The starting design is an antibody Fv modelled against PqqD, a pyrroloquinoline quinone biosynthesis protein from Micrococcales.

Target sequence: MNAAYRPGPDTGVTVSDDGLSVYVARLPGGPLVVLDGAAALIWVEATTGPATGWVSRVADAVGQAEDAIAADVTAFVADLRARELLQPLAQDESARGTEPA

Starting design: VH: EVQLVQSGAEVKKPGESLKISCKGSGYTETNYYDGWVRQMPGKGLEWMGMIRPKFSAIYYSEKFKVQVTISADKSISTAYLQWSSLKASDTAMYYCARALTSTTIVFAYWGQGTLVTVSS VL: DIVMTQTPLSLSVTPGQPASISCRSSQSVVDGLGNTYLHWYLQKPGQSPQLLIYEVSNRFSGVPDRFSGSGSGTDFTLKISRVEAEDVGVYYCMQDAKLPATFGQGTKVEIK

Backbone model:
Amino acid sequence: MNAAYRPGPDTGVTVSDDGLSVYVARLPGGPLVVLDGAAALIWVEATTGPATGWVSRVADAVGQAEDAIAADVTAFVADLRARELLQPLAQDESARGTEPA
Amino acid sequence: EVQLVQSGAEVKKPGESLKISCKGSGYTETNYYDGWVRQMPGKGLEWMGMIRPKFSAIYYSEKFKVQVTISADKSISTAYLQWSSLKASDTAMYYCARALTSTTIVFAYWGQGTLVTVSS
Amino acid sequence: DIVMTQTPLSLSVTPGQPASISCRSSQSVVDGLGNTYLHWYLQKPGQSPQLLIYEVSNRFSGVPDRFSGSGSGTDFTLKISRVEAEDVGVYYCMQDAKLPATFGQGTKVEIK
């Protein structure tokens, strides 16, 4: 099964040895992004876990109901896309079909 | 009603550590950015980095990523900027700022600034 | 990094006259989702910066309507239709479409 997202173009990703942090940067010389806690979980589930149910898996991991976090996760993912740190795995011509409200 | 109150001015020597704070109030949204902006004496504004405390996402300008640590304690609505070893070139005014929305860094709310003076 | 270039760097204005400040970016300030994130700030003497205009043309709460912003692509303008004494200070454009966020070098506005 494919993930929902992949890292953006020219984006370096490193996961810490303990798996608790993700380091992301646009290359070359882009700002360093340090994702800890819930941000690391969101990144990992969005980019490596199966697309189906990925937000529910994040919710489970942080001990919250999915509907309690879904809007905030959506906003965070939209920001990562705006910074070109994430891109959807769908084809370019289908990008509009994934617009939220 | 949104207010950002920064810790007071600091006079330090090279090699000393420092942690300055920015406490927010009057803002009910928790999924926001807190950013840090440097203004060297007589100079313009420089973005240093920012943090989204809800998810612990921290963004560092390449220029500052080795020099400072950005952190937050969301339980007390406070962001931090810290140095492990100050240099004289760190002498500057440091502003914290809070974004208007959760999706961009439109800094709508600003602290009063913390003057850091580093001299031997 | 995107370089933001302001012109003029200094402006001396007779009270009641208009003022115009240009901001040009070294590359597009459109983010990965198609939004243009170009903003204007004013730093009055001895004060923190304050937001004036966000996303090219939107006035922030409490900003008088004599301030307006326009532009597209890499070329943006802040206009003050009638400069008043309280408008003195340094004006900065800023982009946050592509990190690192970057400010222009500032335009000092003075009353003549």

All structures and binding effects described here are computed predictions, not laboratory measurements. Heavy- and light-chain residues carry the prefixes H: and L:, target residues have none, and numbering runs sequentially along each chain.

CDR-H2 and the adjoining framework lie alongside a target strand, with backbone hydrogen bonds joining H:Y60 to L32, H:I58 to V34 and H:S56 to D36. H:F55 nestles between helical residues, while H:K54 and H:Y33 meet the acidic D72 and D79. On the light chain, CDR-L1 rests near A82, and CDR-L3 covers P31 and R83.

The first variant is H:T28K + H:N31S, in CDR-H1. H:T28 has no stable contact with the target, while H:N31 lies against D72. The pair is predicted to be strongly deleterious. The antibody can no longer be placed reliably, so contacts cannot reveal which mutation is responsible.

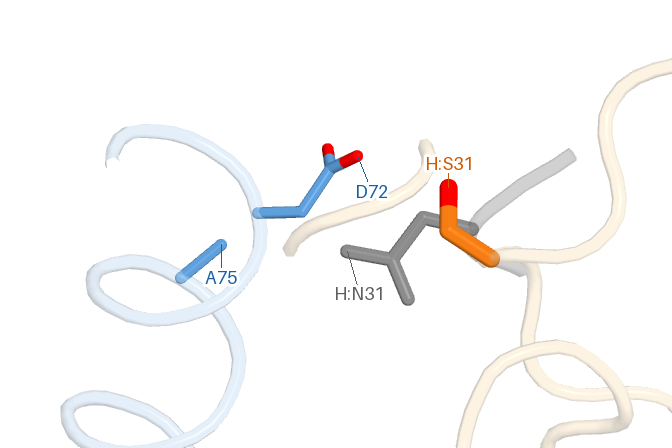
H:N31S is overlaid on the baseline pose near D72 and A75, with the old side chain gray, the new one orange and target residues blue. Here and below, any dashes link polar atoms that lie close in one sampled model; the text goes by what most predictions agree on, which may be fewer bonds.

L:D31R + L:L99Y changes a CDR-L1 aspartate touching A82 and a CDR-L3 leucine touching P31 and R83. This variant is expected to be a much weaker binder, and its pose is uncertain. Tyrosine may be too bulky for the leucine's site, but the accompanying charge reversal prevents a firm assignment.

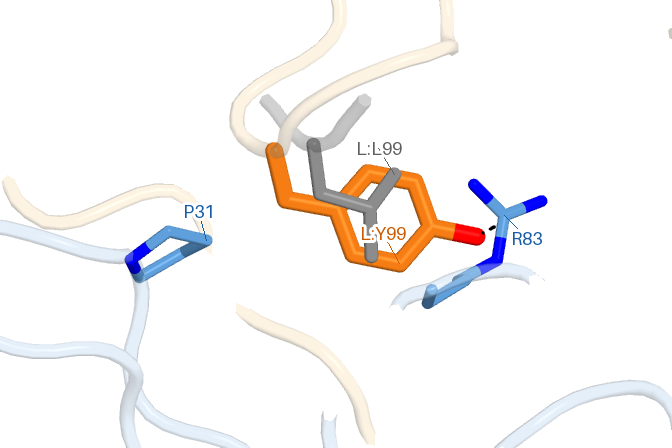
L:L99Y is shown with P31 and R83.

L:A97S adds a hydroxyl to a CDR-L3 alanine that only grazes A82. It is predicted to be highly deleterious. No dependable pose emerges to explain this, though a new polar group might disturb the loop's own packing.

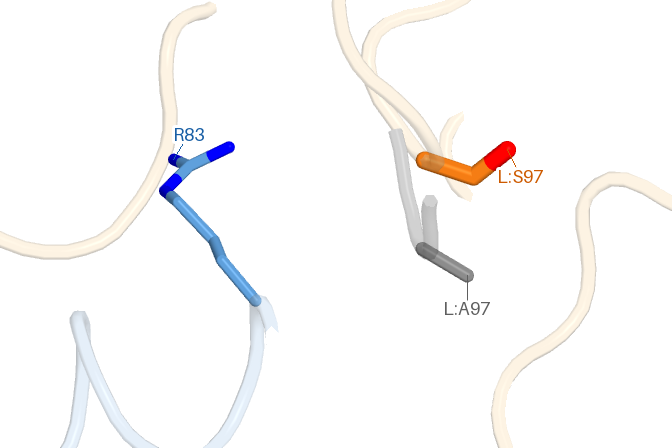
L:A97S is shown near R83.

H:K54L replaces the CDR-H2 lysine that lies against D72 and forms a salt bridge with it. A far weaker binder is expected, with no well-defined pose. Leucine offers hydrocarbon surface but cannot pair with a carboxylate, which suggests that the charge matters here.

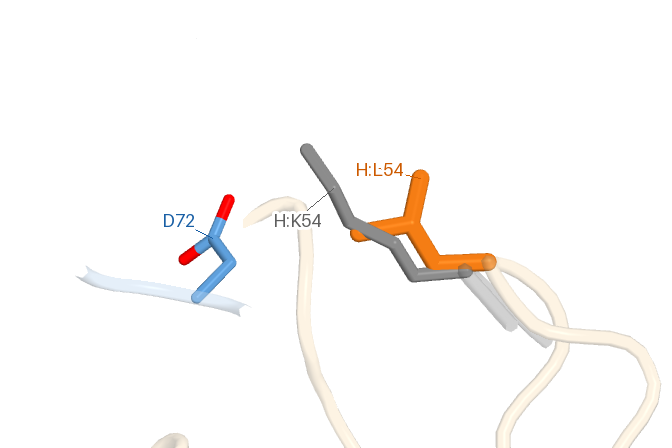
H:K54L is overlaid on the baseline pose beside D72.

H:F55L + L:D31R alters both chains. The CDR-H2 phenylalanine contacts A39, I42, D72, V73 and F76, and the aspartate touches A82. The combination is predicted to be beneficial and becomes the baseline. H:L55 keeps A39, I42 and F76, along with a backbone hydrogen bond to A39. L:R31 reaches A82 and R83, although L:G32 loses its backbone bond to A82 and L:L33 leaves R81 and A82. Leucine may fit the hydrophobic patch more comfortably, but neither mutation can be credited alone.

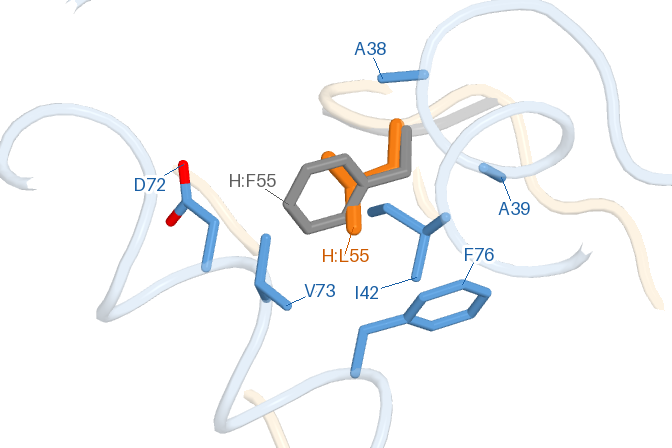
H:F55L is shown among A38, A39, I42, D72, V73 and F76.

H:R52H changes a CDR-H2 arginine that, in this baseline, rests on F76 and forms a salt bridge with D79. The mutation is predicted to be strongly deleterious and leaves the pose unresolved. Histidine, shorter and mostly uncharged, probably cannot serve both partners.

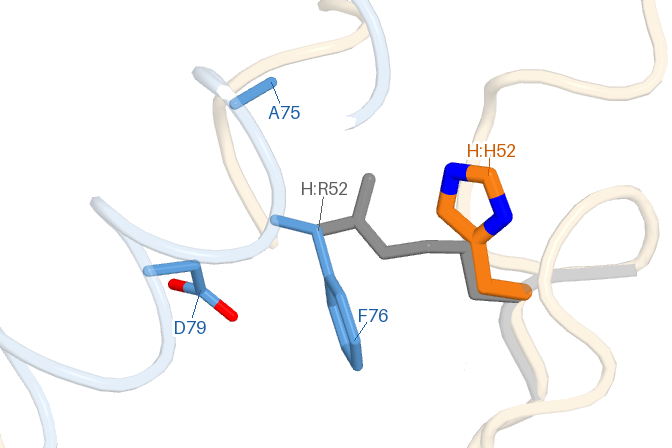
H:R52H is overlaid on the baseline pose with A75, F76 and D79.

H:Y33N + H:A57K replaces the CDR-H1 tyrosine that touches and hydrogen-bonds to D79, and the CDR-H2 alanine against F76. The result is expected to be a much weaker binder. Without a reliable pose, two explanations remain plausible: asparagine may fall short of D79, and lysine may crowd a hydrophobic site with a long, charged side chain.

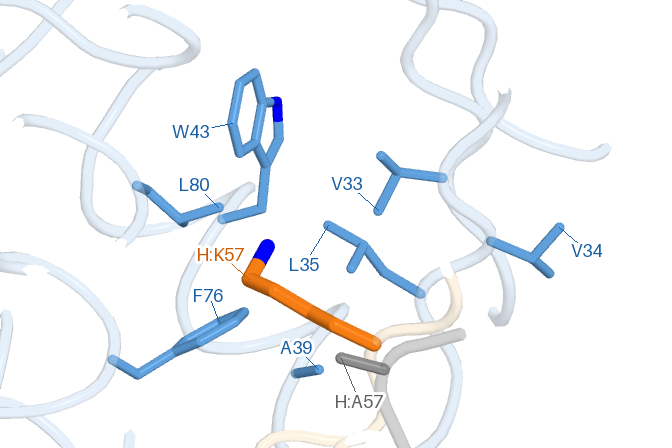
H:A57K is overlaid on the baseline pose among V33, V34, L35, A39, W43, F76 and L80.

H:N31S, now on its own, shortens the CDR-H1 residue lying against D72. This variant is expected to be a stronger binder and is carried forward as the baseline. Serine only brushes D72, so the gain may reflect less crowding there. The result also casts suspicion on H:T28K in the earlier pair, although the background has since changed.

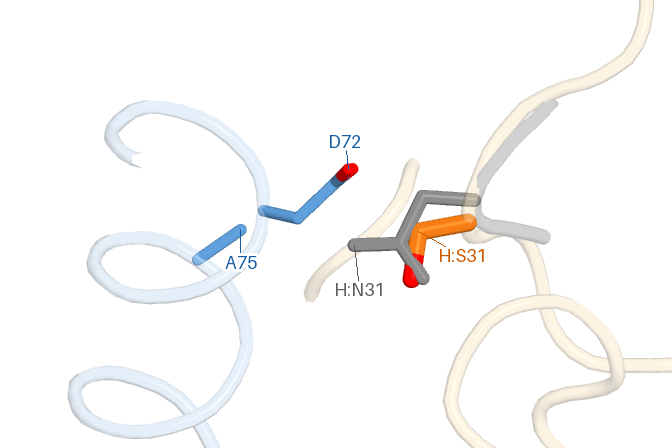
H:N31S is shown with D72 and A75.

L:G32T gives a side chain to a CDR-L1 glycine that currently has no persistent target contact. It is predicted to be neutral, and the baseline keeps glycine. Threonine makes a hydrogen bond to E84, whose value may be offset by displacing water or restricting the loop.

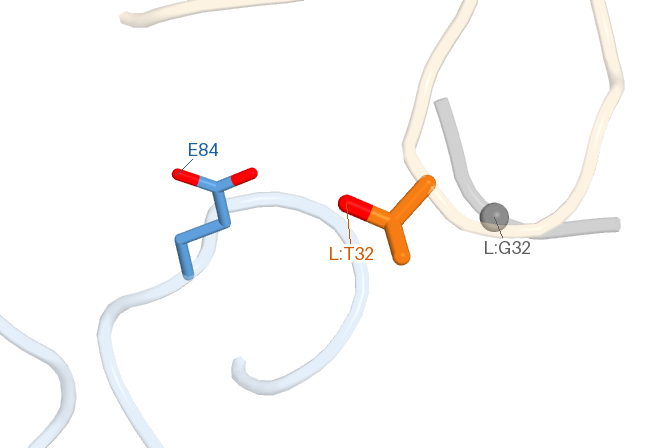
L:G32T is shown beside E84, with the baseline overlaid on the variant's pose.

H:R52K + H:T104Q changes the arginine resting on F76 and a CDR-H3 threonine that skims R83. Together they are predicted to be deleterious. Neither new residue holds a steady contact. Lysine preserves the charge but lacks arginine's flat guanidinium group, which may suit the F76 ring, though the glutamine could also contribute to the loss.

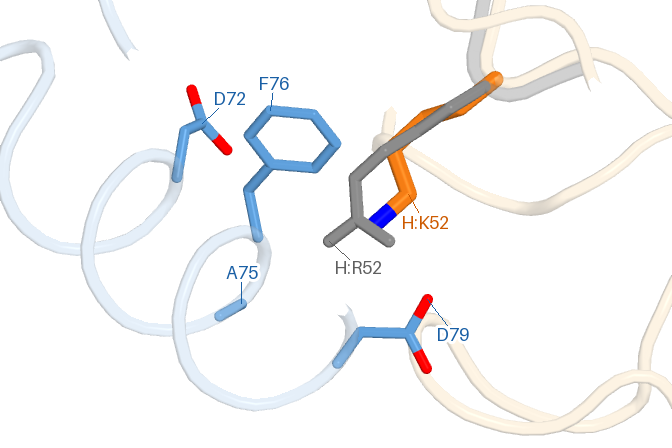
H:R52K is shown with D72, A75, F76 and D79.

H:S31D + L:K98N replaces the serine just touching D72 and a CDR-L3 lysine near the target's similarly charged R26. A far weaker binder is expected, and no trustworthy pose is found. Aspartate beside D72 could introduce a repulsion that outweighs any relief near R26, but the two effects are not separated.

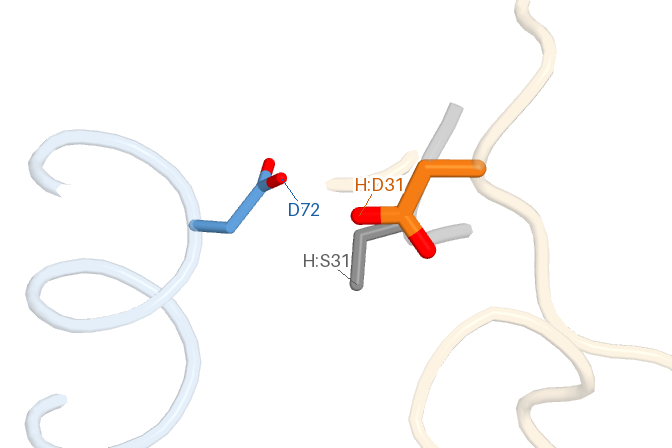
H:S31D is shown beside D72.

H:R52E + H:T103S reverses the charge next to F76 and trims a CDR-H3 threonine that contacts A75. This pair is predicted to be severely deleterious, with the antibody's placement uncertain. Glutamate is the likelier cause, since it would face an acidic helix and the other variants lacking H:R52 also lose ground.

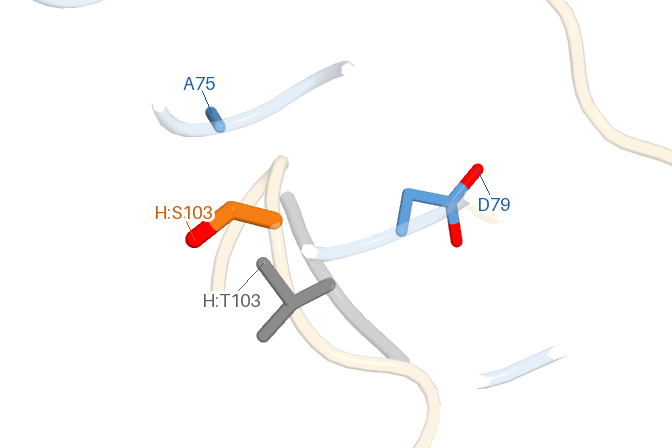
H:T103S is shown with A75 and D79.

H:Y33R + H:L55Y exchanges the tyrosine bonded to D79 and the leucine seated on A39, I42 and F76. The variant is expected to be a much weaker binder and has no settled pose. Arginine could pair with D79 in principle but may not reproduce the ring's fit, while the new tyrosine may push a hydroxyl into nonpolar surroundings.

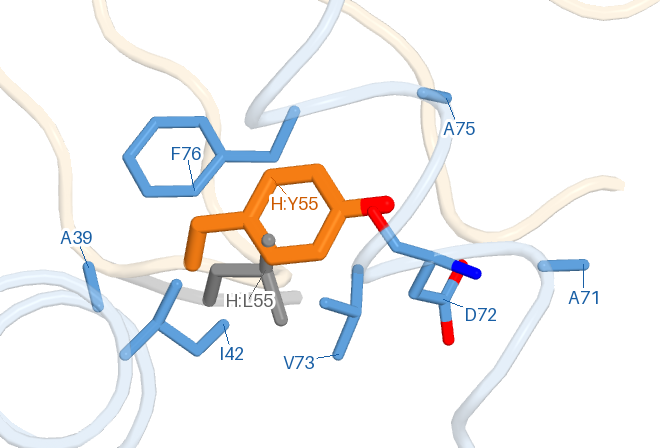
H:L55Y is overlaid on the baseline pose among A39, I42, A71, D72, V73, A75 and F76.

L:P100G removes the CDR-L3 proline ring that sits against P31. The change is predicted to be neutral and is not adopted. Glycine scarcely reaches P31, and a backbone hydrogen bond from L:D96 to R83 disappears, suggesting that neither contact is essential.

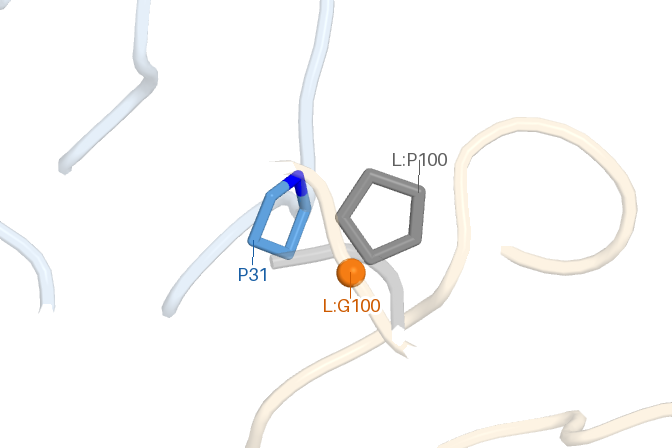
L:P100G is shown beside P31.

H:L55F + H:T103G restores phenylalanine where leucine contacts A39, I42 and F76, and removes the threonine side chain from A75. A weaker binder is expected. Phenylalanine adds contacts with A38, D72 and V73, while glycine only grazes D79 and R83. Elsewhere, H:R52 regains its salt bridge to D79 and H:I105 meets R83. These gains do not explain the outcome; a strained fit or a more flexible CDR-H3 might.

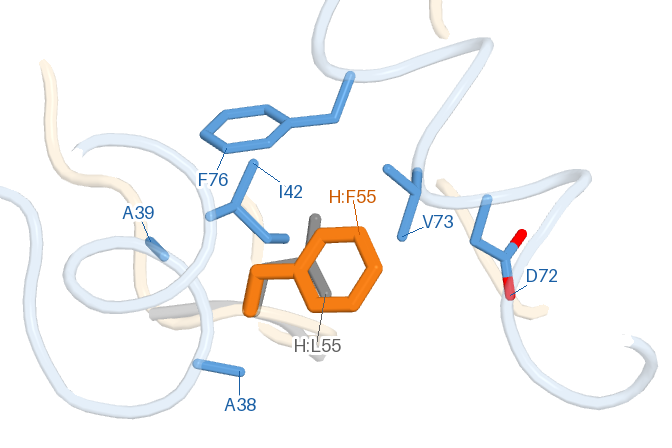
H:L55F is shown among A38, A39, I42, D72, V73 and F76.

L:R31N replaces an arginine that touches A82 and forms a salt bridge with D79, but also lies near the positive R83. The mutation is predicted to be beneficial and joins the baseline. Asparagine keeps the A82 contact, L:G32 recovers its backbone bond to A82, L:L33 meets A78, and H:Y59 hydrogen-bonds to D79. The packing of H:Y60 on L32 and the bond from L:D96 to R83 are lost. A small, neutral residue probably eases repulsion and lets CDR-L1 settle against the helix.

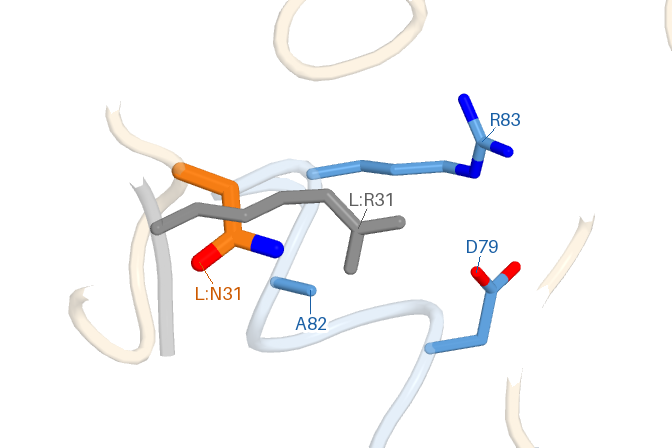
L:R31N is shown with D79, A82 and R83.

H:T103Y + L:N31M enlarges a threonine now only just reaching A75 and the asparagine against A82. The pair is predicted to be strongly deleterious. The antibody shifts, leaving tyrosine brushing D79 and methionine lying on R83. The newly gained contacts of H:Y59, L:G32 and L:L33 all vanish, so added bulk at either position may be displacing the loops.

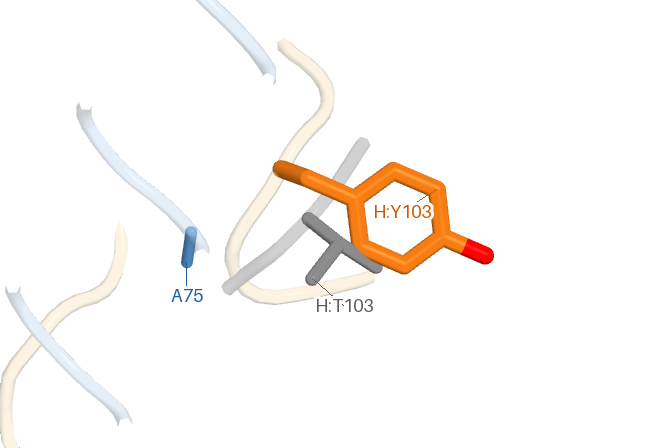
H:T103Y is shown near A75.

The best design overall carries H:N31S + H:F55L + L:D31N relative to the start. It is expected to be a much stronger binder than the starting design, and its interface is modelled with confidence.

Final design: VH: EVQLVQSGAEVKKPGESLKISCKGSGYTETSYYDGWVRQMPGKGLEWMGMIRPKLSAIYYSEKFKVQVTISADKSISTAYLQWSSLKASDTAMYYCARALTSTTIVFAYWGQGTLVTVSS VL: DIVMTQTPLSLSVTPGQPASISCRSSQSVVNGLGNTYLHWYLQKPGQSPQLLIYEVSNRFSGVPDRFSGSGSGTDFTLKISRVEAEDVGVYYCMQDAKLPATFGQGTKVEIK

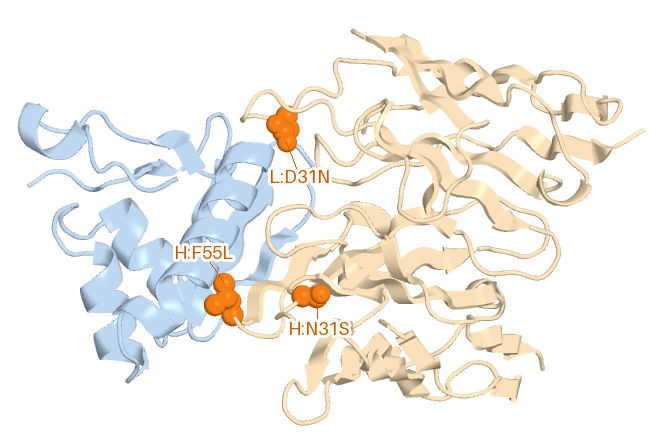
The final complex shows the target in pale blue and the binder in pale orange, with side chains that differ from the start as orange spheres.

Against this target, the predictions favor a binder whose CDR-H2 and neighbouring framework pair backbone to backbone with L32, V34 and D36. Beside that strand, the hydrophobic patch of A39, I42 and F76 takes leucine at H:55 in the best design, with the small H:A57 alongside. The helix bearing D72, F76 and D79 favors long, positive side chains, and H:K54 and H:R52 have the clearest support because a single substitution at either is predicted to be very costly. H:Y33 and H:Y59 supply hydroxyls to D79, although their individual contributions are not isolated.

At the edges, the predictions favor small, neutral polar residues: serine at H:31 near D72 and asparagine at L:31 near A82. They also favor keeping alanine at L:97, in a loop where L:L99 covers P31 and R83 and L:K98 pairs with E84. They argue against like charges near D72 or R83 and, less certainly because those mutations come in pairs, against extra bulk at H:57, H:103 or L:99. An added hydrogen bond or a broader contact patch does not by itself make for stronger predicted binding.